Reading a helix against the phosphatase SSU72, one edit at a time

Target, the phosphatase SSU72 from Artiodactyla: MPSLAPLRVAMVCMSNMNRSMEAHSIFSKKGFHVRSFRPGSMVRLQGPTRDCPVLYSFCTPYRHMQETAILHLLGRNEHIKPCPERFQDCREAFDVIFTCEESIYDRVVGHLCAREQETCQPVHVINVDMQDDLEDATLGSLVLCELCQRLQQVDDMENCLAELLLGVEQKTGRSFLHTVCFY
Starting binder, a 67-residue minibinder: SKEHKERVIAIRVQIILATSRFQKKMREALRDGKSTKEEKLQIVRDHEEKQAALLAELAEAIKKLLQ

Folding the sequences together gives this model.
Amino acid sequence: MPSLAPLRVAMVCMSNMNRSMEAHSIFSKKGFHVRSFRPGSMVRLQGPTRDCPVLYSFCTPYRHMQETAILHLLGRNEHIKPCPERFQDCREAFDVIFTCEESIYDRVVGHLCAREQETCQPVHVINVDMQDDLEDATLGSLVLCELCQRLQQVDDMENCLAELLLGVEQKTGRSFLHTVCFY
Amino acid sequence: SKEHKERVIAIRVQIILATSRFQKKMREALRDGKSTKEEKLQIVRDHEEKQAALLAELAEAIKKLLQ
């Protein structure tokens, strides 16, 4: 019943601060079932300038990250959830997992393939490259939202996804990576 | 052994990732209208060469796992 049930969506970016949280915010406002994550134990955030990054250790709460260039986003993030989450620690099954850069796509696919399969439920891993800035986080998230809105309207996501991806690529000029993994 | 199973999984992941990138590259080449026929054929040949190498590595890894 994938076409009739709400899609379970995951968003993964390097830090779980800007790109995946902007997507999380937008998807939540549209009524999607969404979670967001990062793939690593450490986060690298943009500091006062683009060439002065700030490093935070694993599981630092948003309220403790007050020395970053994204201070206004930390308040938004706290209203969504108290701290970043690590993708590898989550055992929830999703229908679609979006990543925001190819290195994260590789890590997510590698992690899922390394898990022991239990249910054989399919999950689609889809990457679209997004710059880690406010404007592209929004624009990229809107592209992903459009894709998911189309996915909810089809009878058979498994057979239609390739055509839907091509259509969204042609409309937006963005390019995707895509594969199917199994739980 | 666990080491041999992990090697097989790693090669399978490399095959999956290479396929994803090939498909993306081909769609970009077909969509943008700037790629020549020869450039598109080169994309296919590069992928076929990489796939053959990975499949050979996979076959060898499976042989070691079954010993």
């Amino acid at each position: 019943m994938p076409s009739l049930a709400p899609l379970r969506v995951a968003m993964v970016c390097m830090s779980n601060m800007n790109r995946s949280m902007e997507a999380h915010s937008i998807f939540s406002k549209k009524g999607f079932h969404v979670r967001s994550f990062r793939p690593g134990s450490m986060v690298r955030l943009q500091g006062p300038t683009r060439d002065c990054p700030v490093l935070y250790s694993f599981c630092t709460p948003y309220r403790h990250m007050q020395e970053t260039a994204i201070l206004h986003l930390l308040g938004r993030n706290e209203h969504i959830k108290p701290c970043p989450e690590r993708f590898q620690d989550c055992r929830e099954a999703f229908d679609v997992i979006f990543t925001c850069e190819e290195s994260i796509y590789d890590r997510v696919v590698g992690h899922l393939c390394a898990r022991e399969q239990e249910t054989c439920q399919p999950v689609h891993v889809i990457n679209v490259d997004m710059q880690d800035d406010l404007e592209d986080a929004t624009l990229g998230s809107l592209v992903l939202c459009e894709l998911c809105q189309r996915l909810q309207q089809v009878d058979d996501m498994e057979n239609c996804l390739a055509e839907l991806l091509l259509g969204v690529e042609q409309k937006t000029g963005r390019s995707f990576l895509h594969t199917v993994c199994f739980y | 052994s666990k080491e041999h199973k992990e090697r097989v999984i790693a090669i399978r992941v490399q095959i999956i990732l290479a396929t994803s990138r090939f498909q993306k590259k081909m769609r970009e080449a077909l969509r943008d209208g700037k790629s020549t026929k020869e450039e598109k054929l080169q994309i296919v040949r590069d992928h076929e060469e990489k796939q053959a190498a990975l499949l050979a590595e996979l076959a060898e890894a499976i042989k070691k796992l079954l010993q």

SSU72 removes phosphates from the C-terminal tail of RNA polymerase II. The structures and the binding outcomes described here all came from a structure prediction model, and none were measured in a laboratory.

In the computed starting complex, the binder's contacts all come from its first helix. Val13, Ile16 and Leu17 of the binder supply the greasy part: Val13 rests on the target's Gly110 and Cys113, Ile16 on Thr179, and Leu17 on Tyr105, Asp106 and Val109. Ser20 hydrogen-bonds to the target's Tyr105 and to the backbone of His178. Further along come the charged residues. Arg21 forms salt bridges with the target's Glu102 and Asp106, Lys24 pairs with Glu102, and Arg27 and Arg31 both pair with Glu169. Glu28 hydrogen-bonds to the target's Ser175. So a basic stretch of binder helix faces an acidic patch on the target, and each variant below changes one residue of the running best.

The first edit was R21K, in the middle of the binder's helix. Relative to the running best, R21K probably binds much worse, so the starting design stayed in place. Arg21 had bridged the target's Glu102 and Asp106. With lysine there, the model settled on no reliable pose, so there are no new contacts to compare. Lysine keeps the positive charge but has fewer groups for hydrogen bonding, which may be why it could not stand in for arginine.

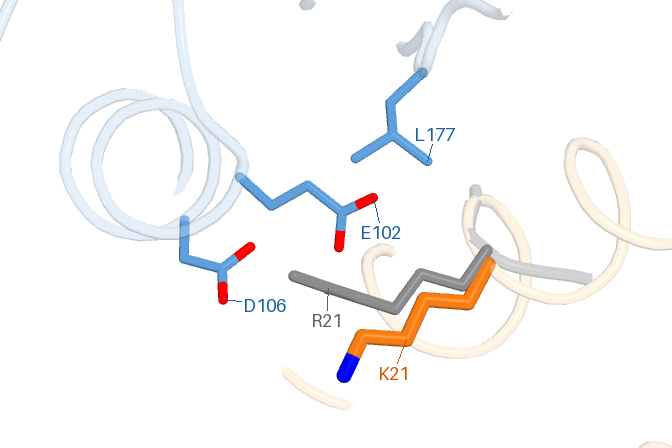
R21K laid onto the starting design's pose, with the old side chain in gray, the new one in orange, and the target's Glu102, Asp106 and Leu177 in blue. Only one of the repeated predictions is pictured each time, with dashes for its possible hydrogen bonds; the text follows the consensus of the predictions, so the two can differ.

The next edit, R31S, lay at the far end of the contact stretch. The R31S variant's affinity probably sinks far below the running best, and the starting design was kept again. Arg31 had made a salt bridge with the target's Glu169, lain against Gln170 and hydrogen-bonded to Ser175. Serine is short and uncharged, so it cannot form that salt bridge, a likely reason for the loss. The model gave no dependable pose for this variant.

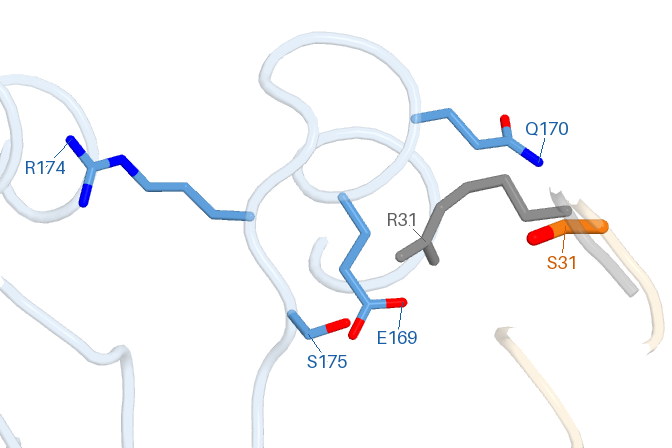
R31S beside the target's Glu169, Gln170, Arg174 and Ser175.

Q23E came next, also built from the starting design. Toward the target, it is predicted to be the stronger binder, by a plain margin, and it became the running best. The contacts do not explain why. Gln23 only grazed the target's His178, and Glu23 does the same. The edit adds a negative charge at the margin of the interface, but nothing in the pose shows that charge at work.

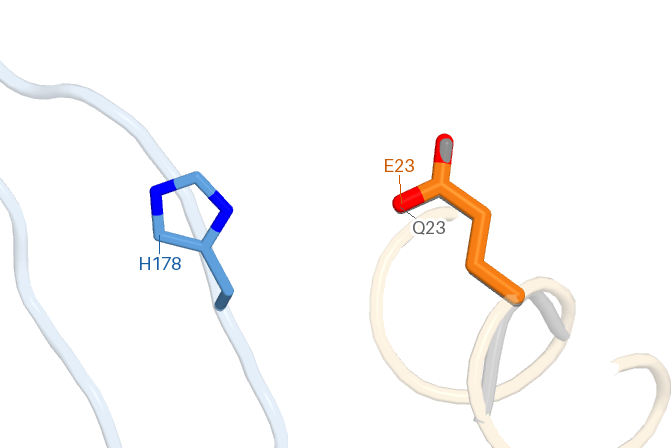
Q23E near the target's His178.

S20N was then tried on the Q23E design. It leaves the binder a much weaker binder, by the model's prediction, and was not carried forward. Asn20 still hydrogen-bonds to the target's Tyr105 and to the backbone of His178, but it no longer rests against Leu177. Neighbors on the binder suffered too: Lys24 lost its packing on Phe176, Arg27 its packing on Glu169, and Arg31 its packing on Gln170. Asparagine is bulkier than serine, and the extra size may have disturbed a close fit.

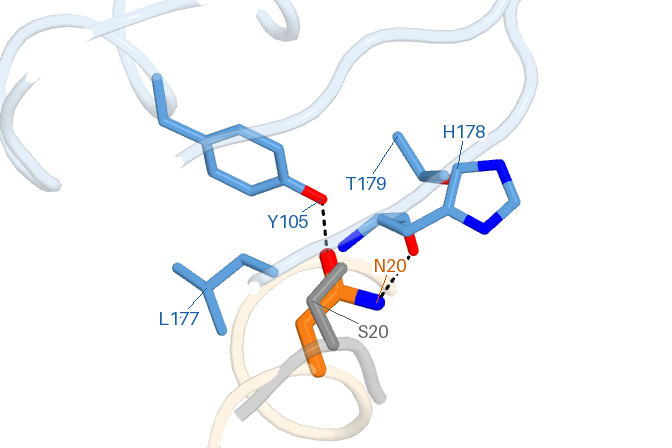
S20N with the target's Tyr105, Leu177, His178 and Thr179.

H4D changed a residue near the start of the binder's helix. In our computational screen, H4D was predicted to strengthen binding, again by a plain margin, and it joined Q23E in the running best. Neither His4 nor Asp4 has a steady contact with the target, so the interface offers no explanation. Whatever helps here seems to act indirectly, and the prediction does not show how.

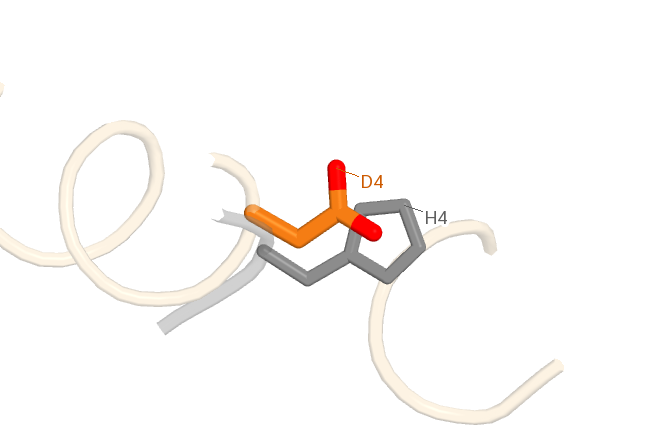
H4D, at a position with no target residue close enough to be drawn.

S20Q returned to the serine facing Tyr105. The grip of the S20Q variant on the target is predicted to loosen greatly, so the design with Q23E and H4D remained the one to beat. Ser20 had hydrogen-bonded to Tyr105 and the backbone of His178 while touching Leu177. Glutamine is polar too, but longer still than asparagine, and the model found no trustworthy pose for it. As with S20N, size is the likelier problem than polarity.

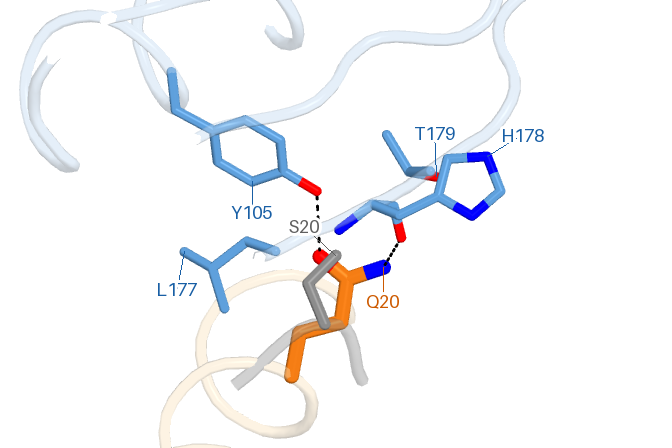
S20Q with the target's Tyr105, Leu177, His178 and Thr179.

R21E reversed the charge at position 21. Relative to the running best, R21E probably binds much worse, and it was dropped. In the running best, Arg21 bridged the target's Glu102 and Asp106 and also lay against Leu177. A glutamate would put a negative charge beside two others, where repulsion is to be expected. No confident placement of the variant emerged.

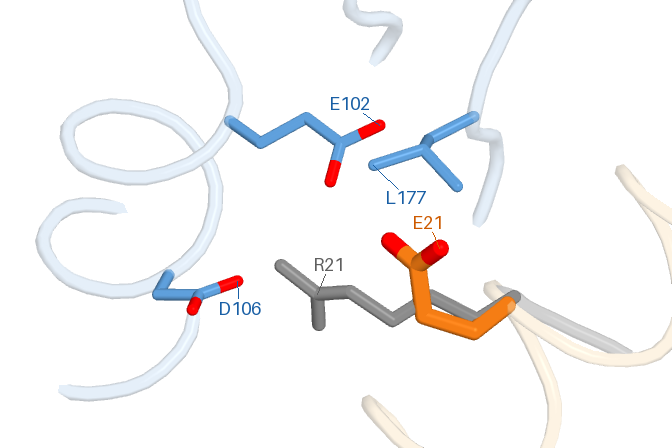
R21E laid onto the running best's pose, near the target's Glu102, Asp106 and Leu177.

R27H swapped one basic residue for a smaller, weakly basic one. The R27H variant's affinity probably sinks far below the running best, which therefore stood unchanged. Arg27 had packed on and salt-bridged the target's Glu169, and had hydrogen-bonded to the backbone of Phe176. Histidine is shorter and often uncharged near neutral pH, so it may be a poor replacement on both counts. Here too the model could not commit to a pose.

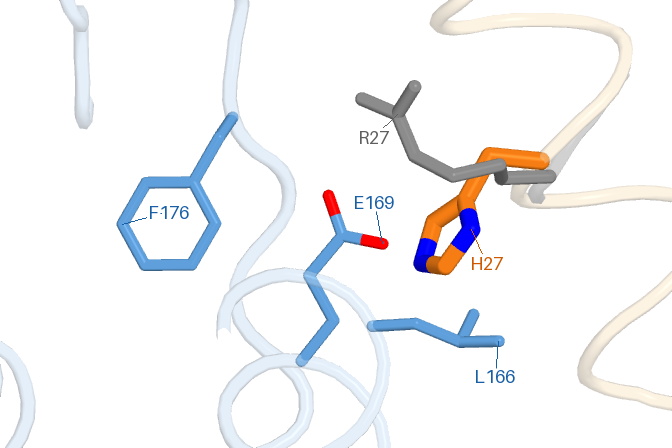
R27H laid onto the running best's pose, near the target's Leu166, Glu169 and Phe176.

E23G was built from the running best and removed the side chain that Q23E had introduced. Toward the target, it is predicted to be the weaker binder, by a plain but not drastic margin, so Glu23 stayed. The only contact to lose was the faint touch on the target's His178, which seems too little to account for the result. Glycine makes helices more flexible, and a less firm helix is one possible cause.

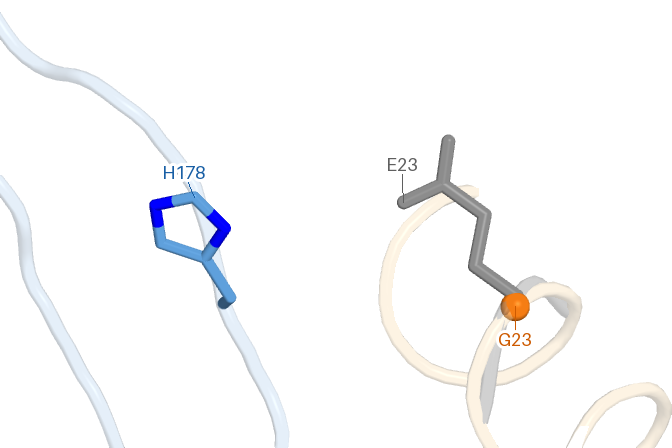
E23G near the target's His178.

R31K kept the positive charge at position 31. By prediction, it leaves the binder a much weaker binder, and Arg31 was retained. Lys31 still packs on the target's Gln170, but the salt bridge with Glu169 and the hydrogen bond to Ser175 are both gone. The binder's Glu28 also lost its packing on Ser175. Charge alone appears not to be enough here, perhaps because lysine has fewer hydrogen-bonding groups than arginine.

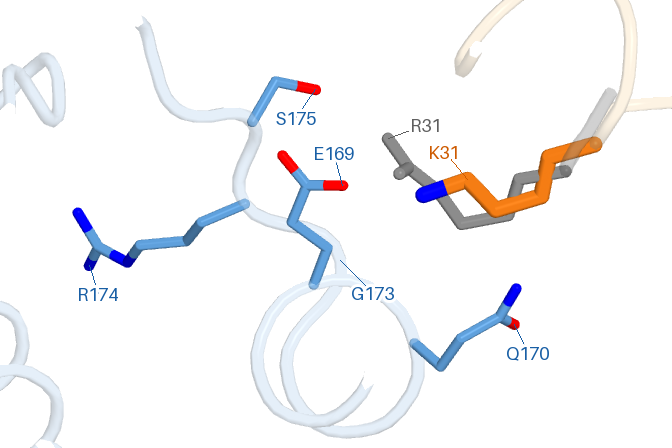
R31K with the target's Glu169, Gln170, Gly173, Arg174 and Ser175.

R21W put a large aromatic ring where Arg21 had been. In our computational screen, R21W was predicted to weaken binding severely, leaving the running best as it was. Tryptophan has no charge to offer the target's Glu102 and Asp106, so the salt bridges cannot form. Leu177 nearby might have welcomed a greasy partner, but the model reached no firm pose in which to see one.

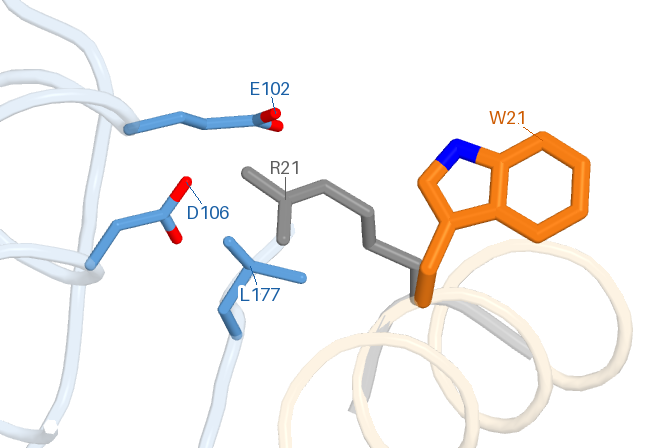
R21W laid onto the running best's pose, near the target's Glu102, Asp106 and Leu177.

L17I reshaped a greasy side chain without changing its size. The grip of the L17I variant on the target is predicted neither to tighten nor to loosen noticeably, so the running best kept its leucine. Leu17 packed on the target's Tyr105, Asp106 and Val109, while Ile17 keeps steady packing only on Asp106. Those lost contacts seem to have cost little, perhaps because the side chain is just as greasy as before.

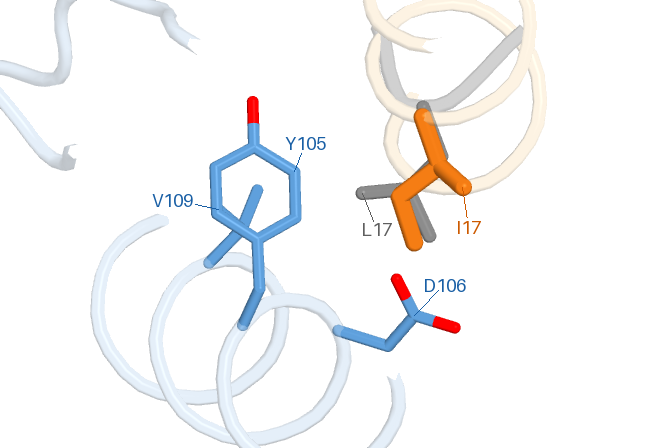
L17I with the target's Tyr105, Asp106 and Val109.

R27K tested the closest basic substitute at position 27. Relative to the running best, R27K probably binds much worse, and it was set aside. Lys27 keeps both the packing and the salt bridge with the target's Glu169, and even gains packing on Leu166. What it lacks is the hydrogen bond to the backbone of Phe176. That missing bond is the clearest candidate for the loss, though it may not be the whole story.

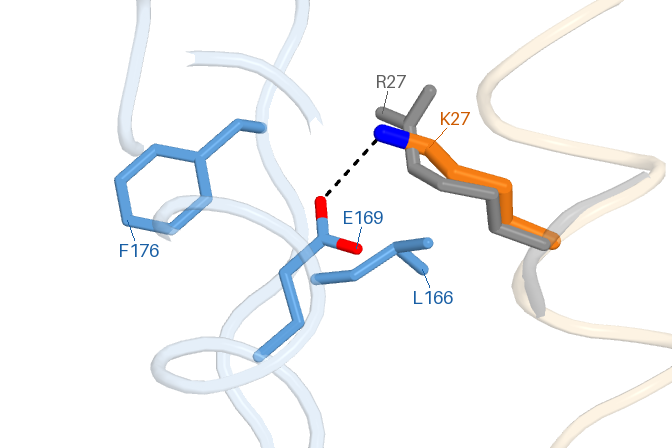
R27K with the target's Leu166, Glu169 and Phe176.

R21K was then tried again, this time with Q23E and H4D in place. The R21K variant's affinity probably sinks far below the running best, as it did in the starting design. This time there was a pose to read. Lys21 holds its salt bridges with the target's Glu102 and Asp106 and still packs on Leu177. The losses are next door: the binder's Ser20 gave up its packing on Leu177 and its hydrogen bond to the backbone of His178, and Lys24 lost its salt bridge with Glu102. Arginine may help keep these neighbors in place, something that counting its own contacts would miss.

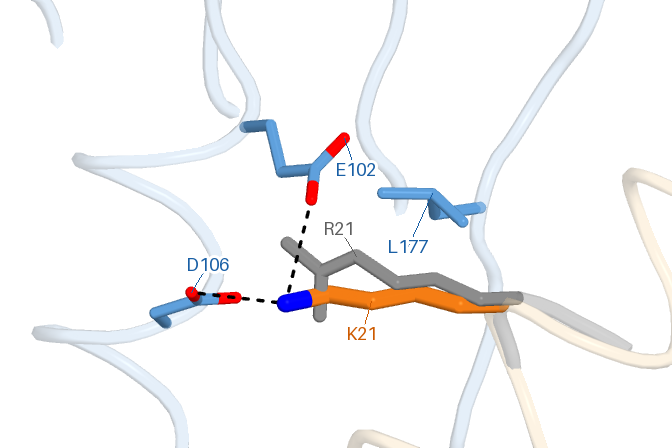
R21K in the later design, with the target's Glu102, Asp106 and Leu177.

K24R made the opposite exchange, lysine to arginine, and was built from the running best. Toward the target, it is predicted to be neither stronger nor weaker to any clear degree, so Lys24 stayed. Arg24 reproduces every contact of Lys24: the salt bridge with the target's Glu102 and the packing on Ser175, Phe176 and Leu177. Both side chains are long and positively charged, which seems to be enough at this position.

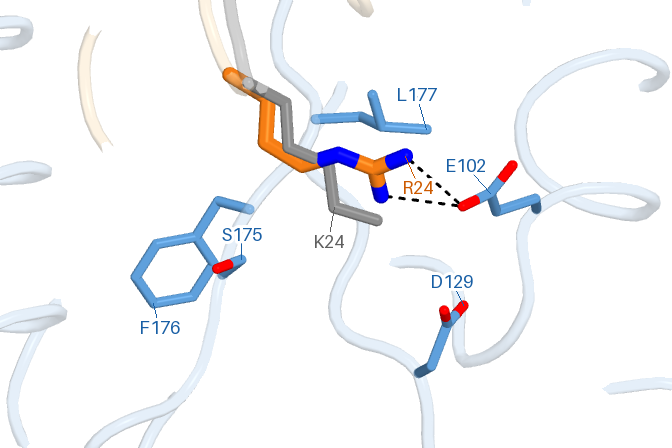
K24R with the target's Glu102, Asp129, Ser175, Phe176 and Leu177.

K5I replaced a charged residue near the start of the helix with a greasy one. It leaves the binder an about equally good binder, according to the model, and was not adopted. Lys5 made only a slight contact with the target's Glu116, and Ile5 makes none that lasts. With so little there to begin with, little was probably at stake.

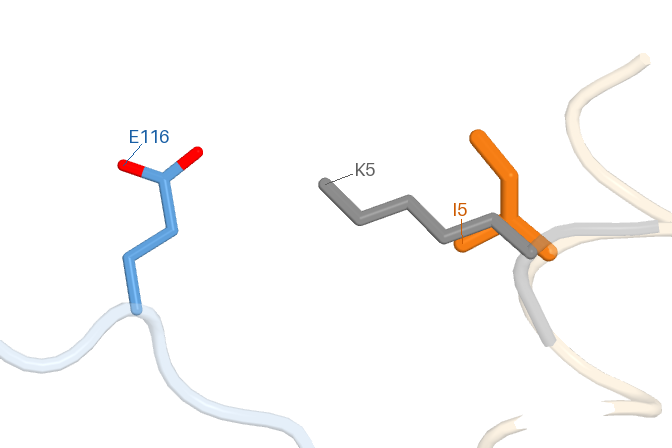
K5I near the target's Glu116.

R27F placed an aromatic ring at position 27. In our computational screen, R27F was predicted to weaken binding severely, and Arg27 remained. Phenylalanine can neither pair with the target's Glu169 nor supply a side-chain hydrogen bond to the backbone of Phe176, which probably explains much of the result. The model offered no pose worth interpreting.

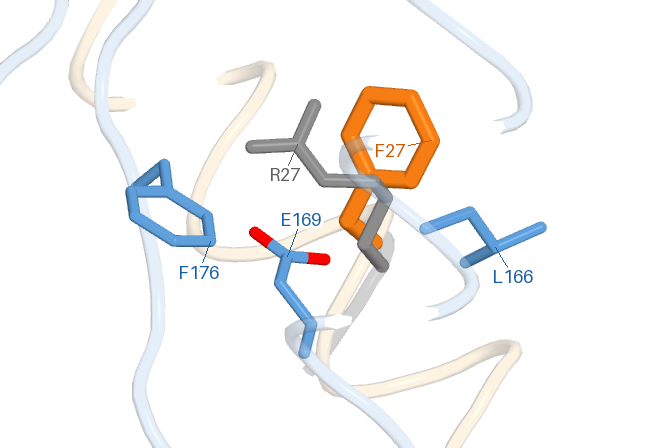
R27F laid onto the running best's pose, near the target's Leu166, Glu169 and Phe176.

E28L exchanged an acidic side chain for a greasy one. The grip of the E28L variant on the target is predicted neither to tighten nor to loosen appreciably, so the running best was left alone. Glu28 had hydrogen-bonded to and packed on the target's Ser175, whereas Leu28 only brushes it. That hydrogen bond therefore seems to contribute little, or its loss is offset by something the contacts do not show.

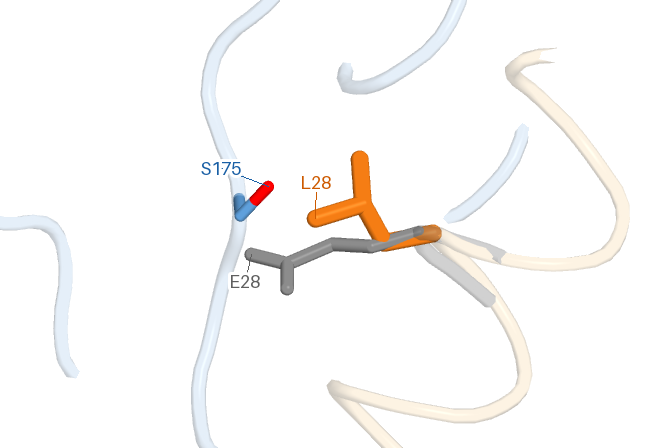
E28L near the target's Ser175.

The overall best is the starting design with two edits, Q23E and H4D, and it is predicted to bind far better than the start. Its modelled interface is confident and keeps the original set of contacts, with Ile9 now also resting on the target's Cys113 and Arg21 on Leu177.

Final binder: SKEDKERVIAIRVQIILATSRFEKKMREALRDGKSTKEEKLQIVRDHEEKQAALLAELAEAIKKLLQ

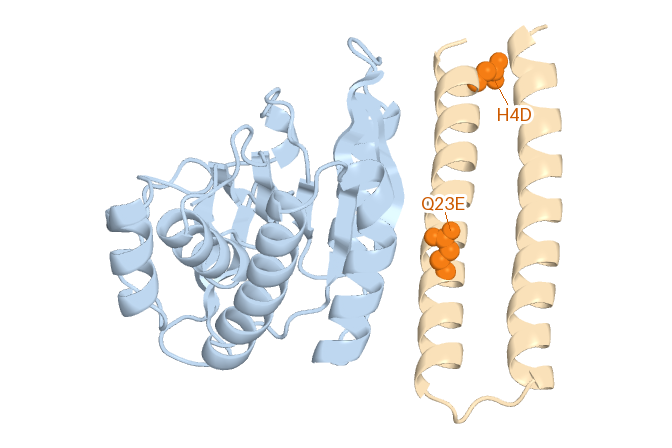
The whole final complex, with the target in pale blue, the binder in pale orange, and the side chains that differ from the start as orange spheres.

What this target wants from a binder, according to these predictions, is a helix that presents arginines to its acidic patch. Positions 21, 27 and 31 carry the interface, and all three favor arginine itself. Arg21 faces the target's Glu102 and Asp106, while Arg27 and Arg31 share Glu169. Lysine was predicted to be far worse at each of the three, even where its salt bridges survived, so matching the charge is not sufficient. Neutral, aromatic or acidic replacements fared no better wherever they were tried.

Position 24 is more forgiving: lysine and arginine look equivalent against Glu102, though nothing uncharged was tested. Position 20 favors a small polar residue. Serine fits between Tyr105, Leu177 and the backbone of His178, while the larger asparagine and glutamine are best avoided. Position 17 accepts leucine or isoleucine against the surface around Asp106. Val13 and Ile16 also make greasy contacts, but they were never varied, so their importance is an open question.

Position 28 tolerates the loss of its hydrogen bond to Ser175, and position 5 tolerates the loss of its charge. Away from the main contacts, the predictions favor glutamate at 23, with glycine there a poor choice, and aspartate over histidine at 4. Those two gains have no visible cause at the interface, so they are safer to treat as observations about this design than as general rules.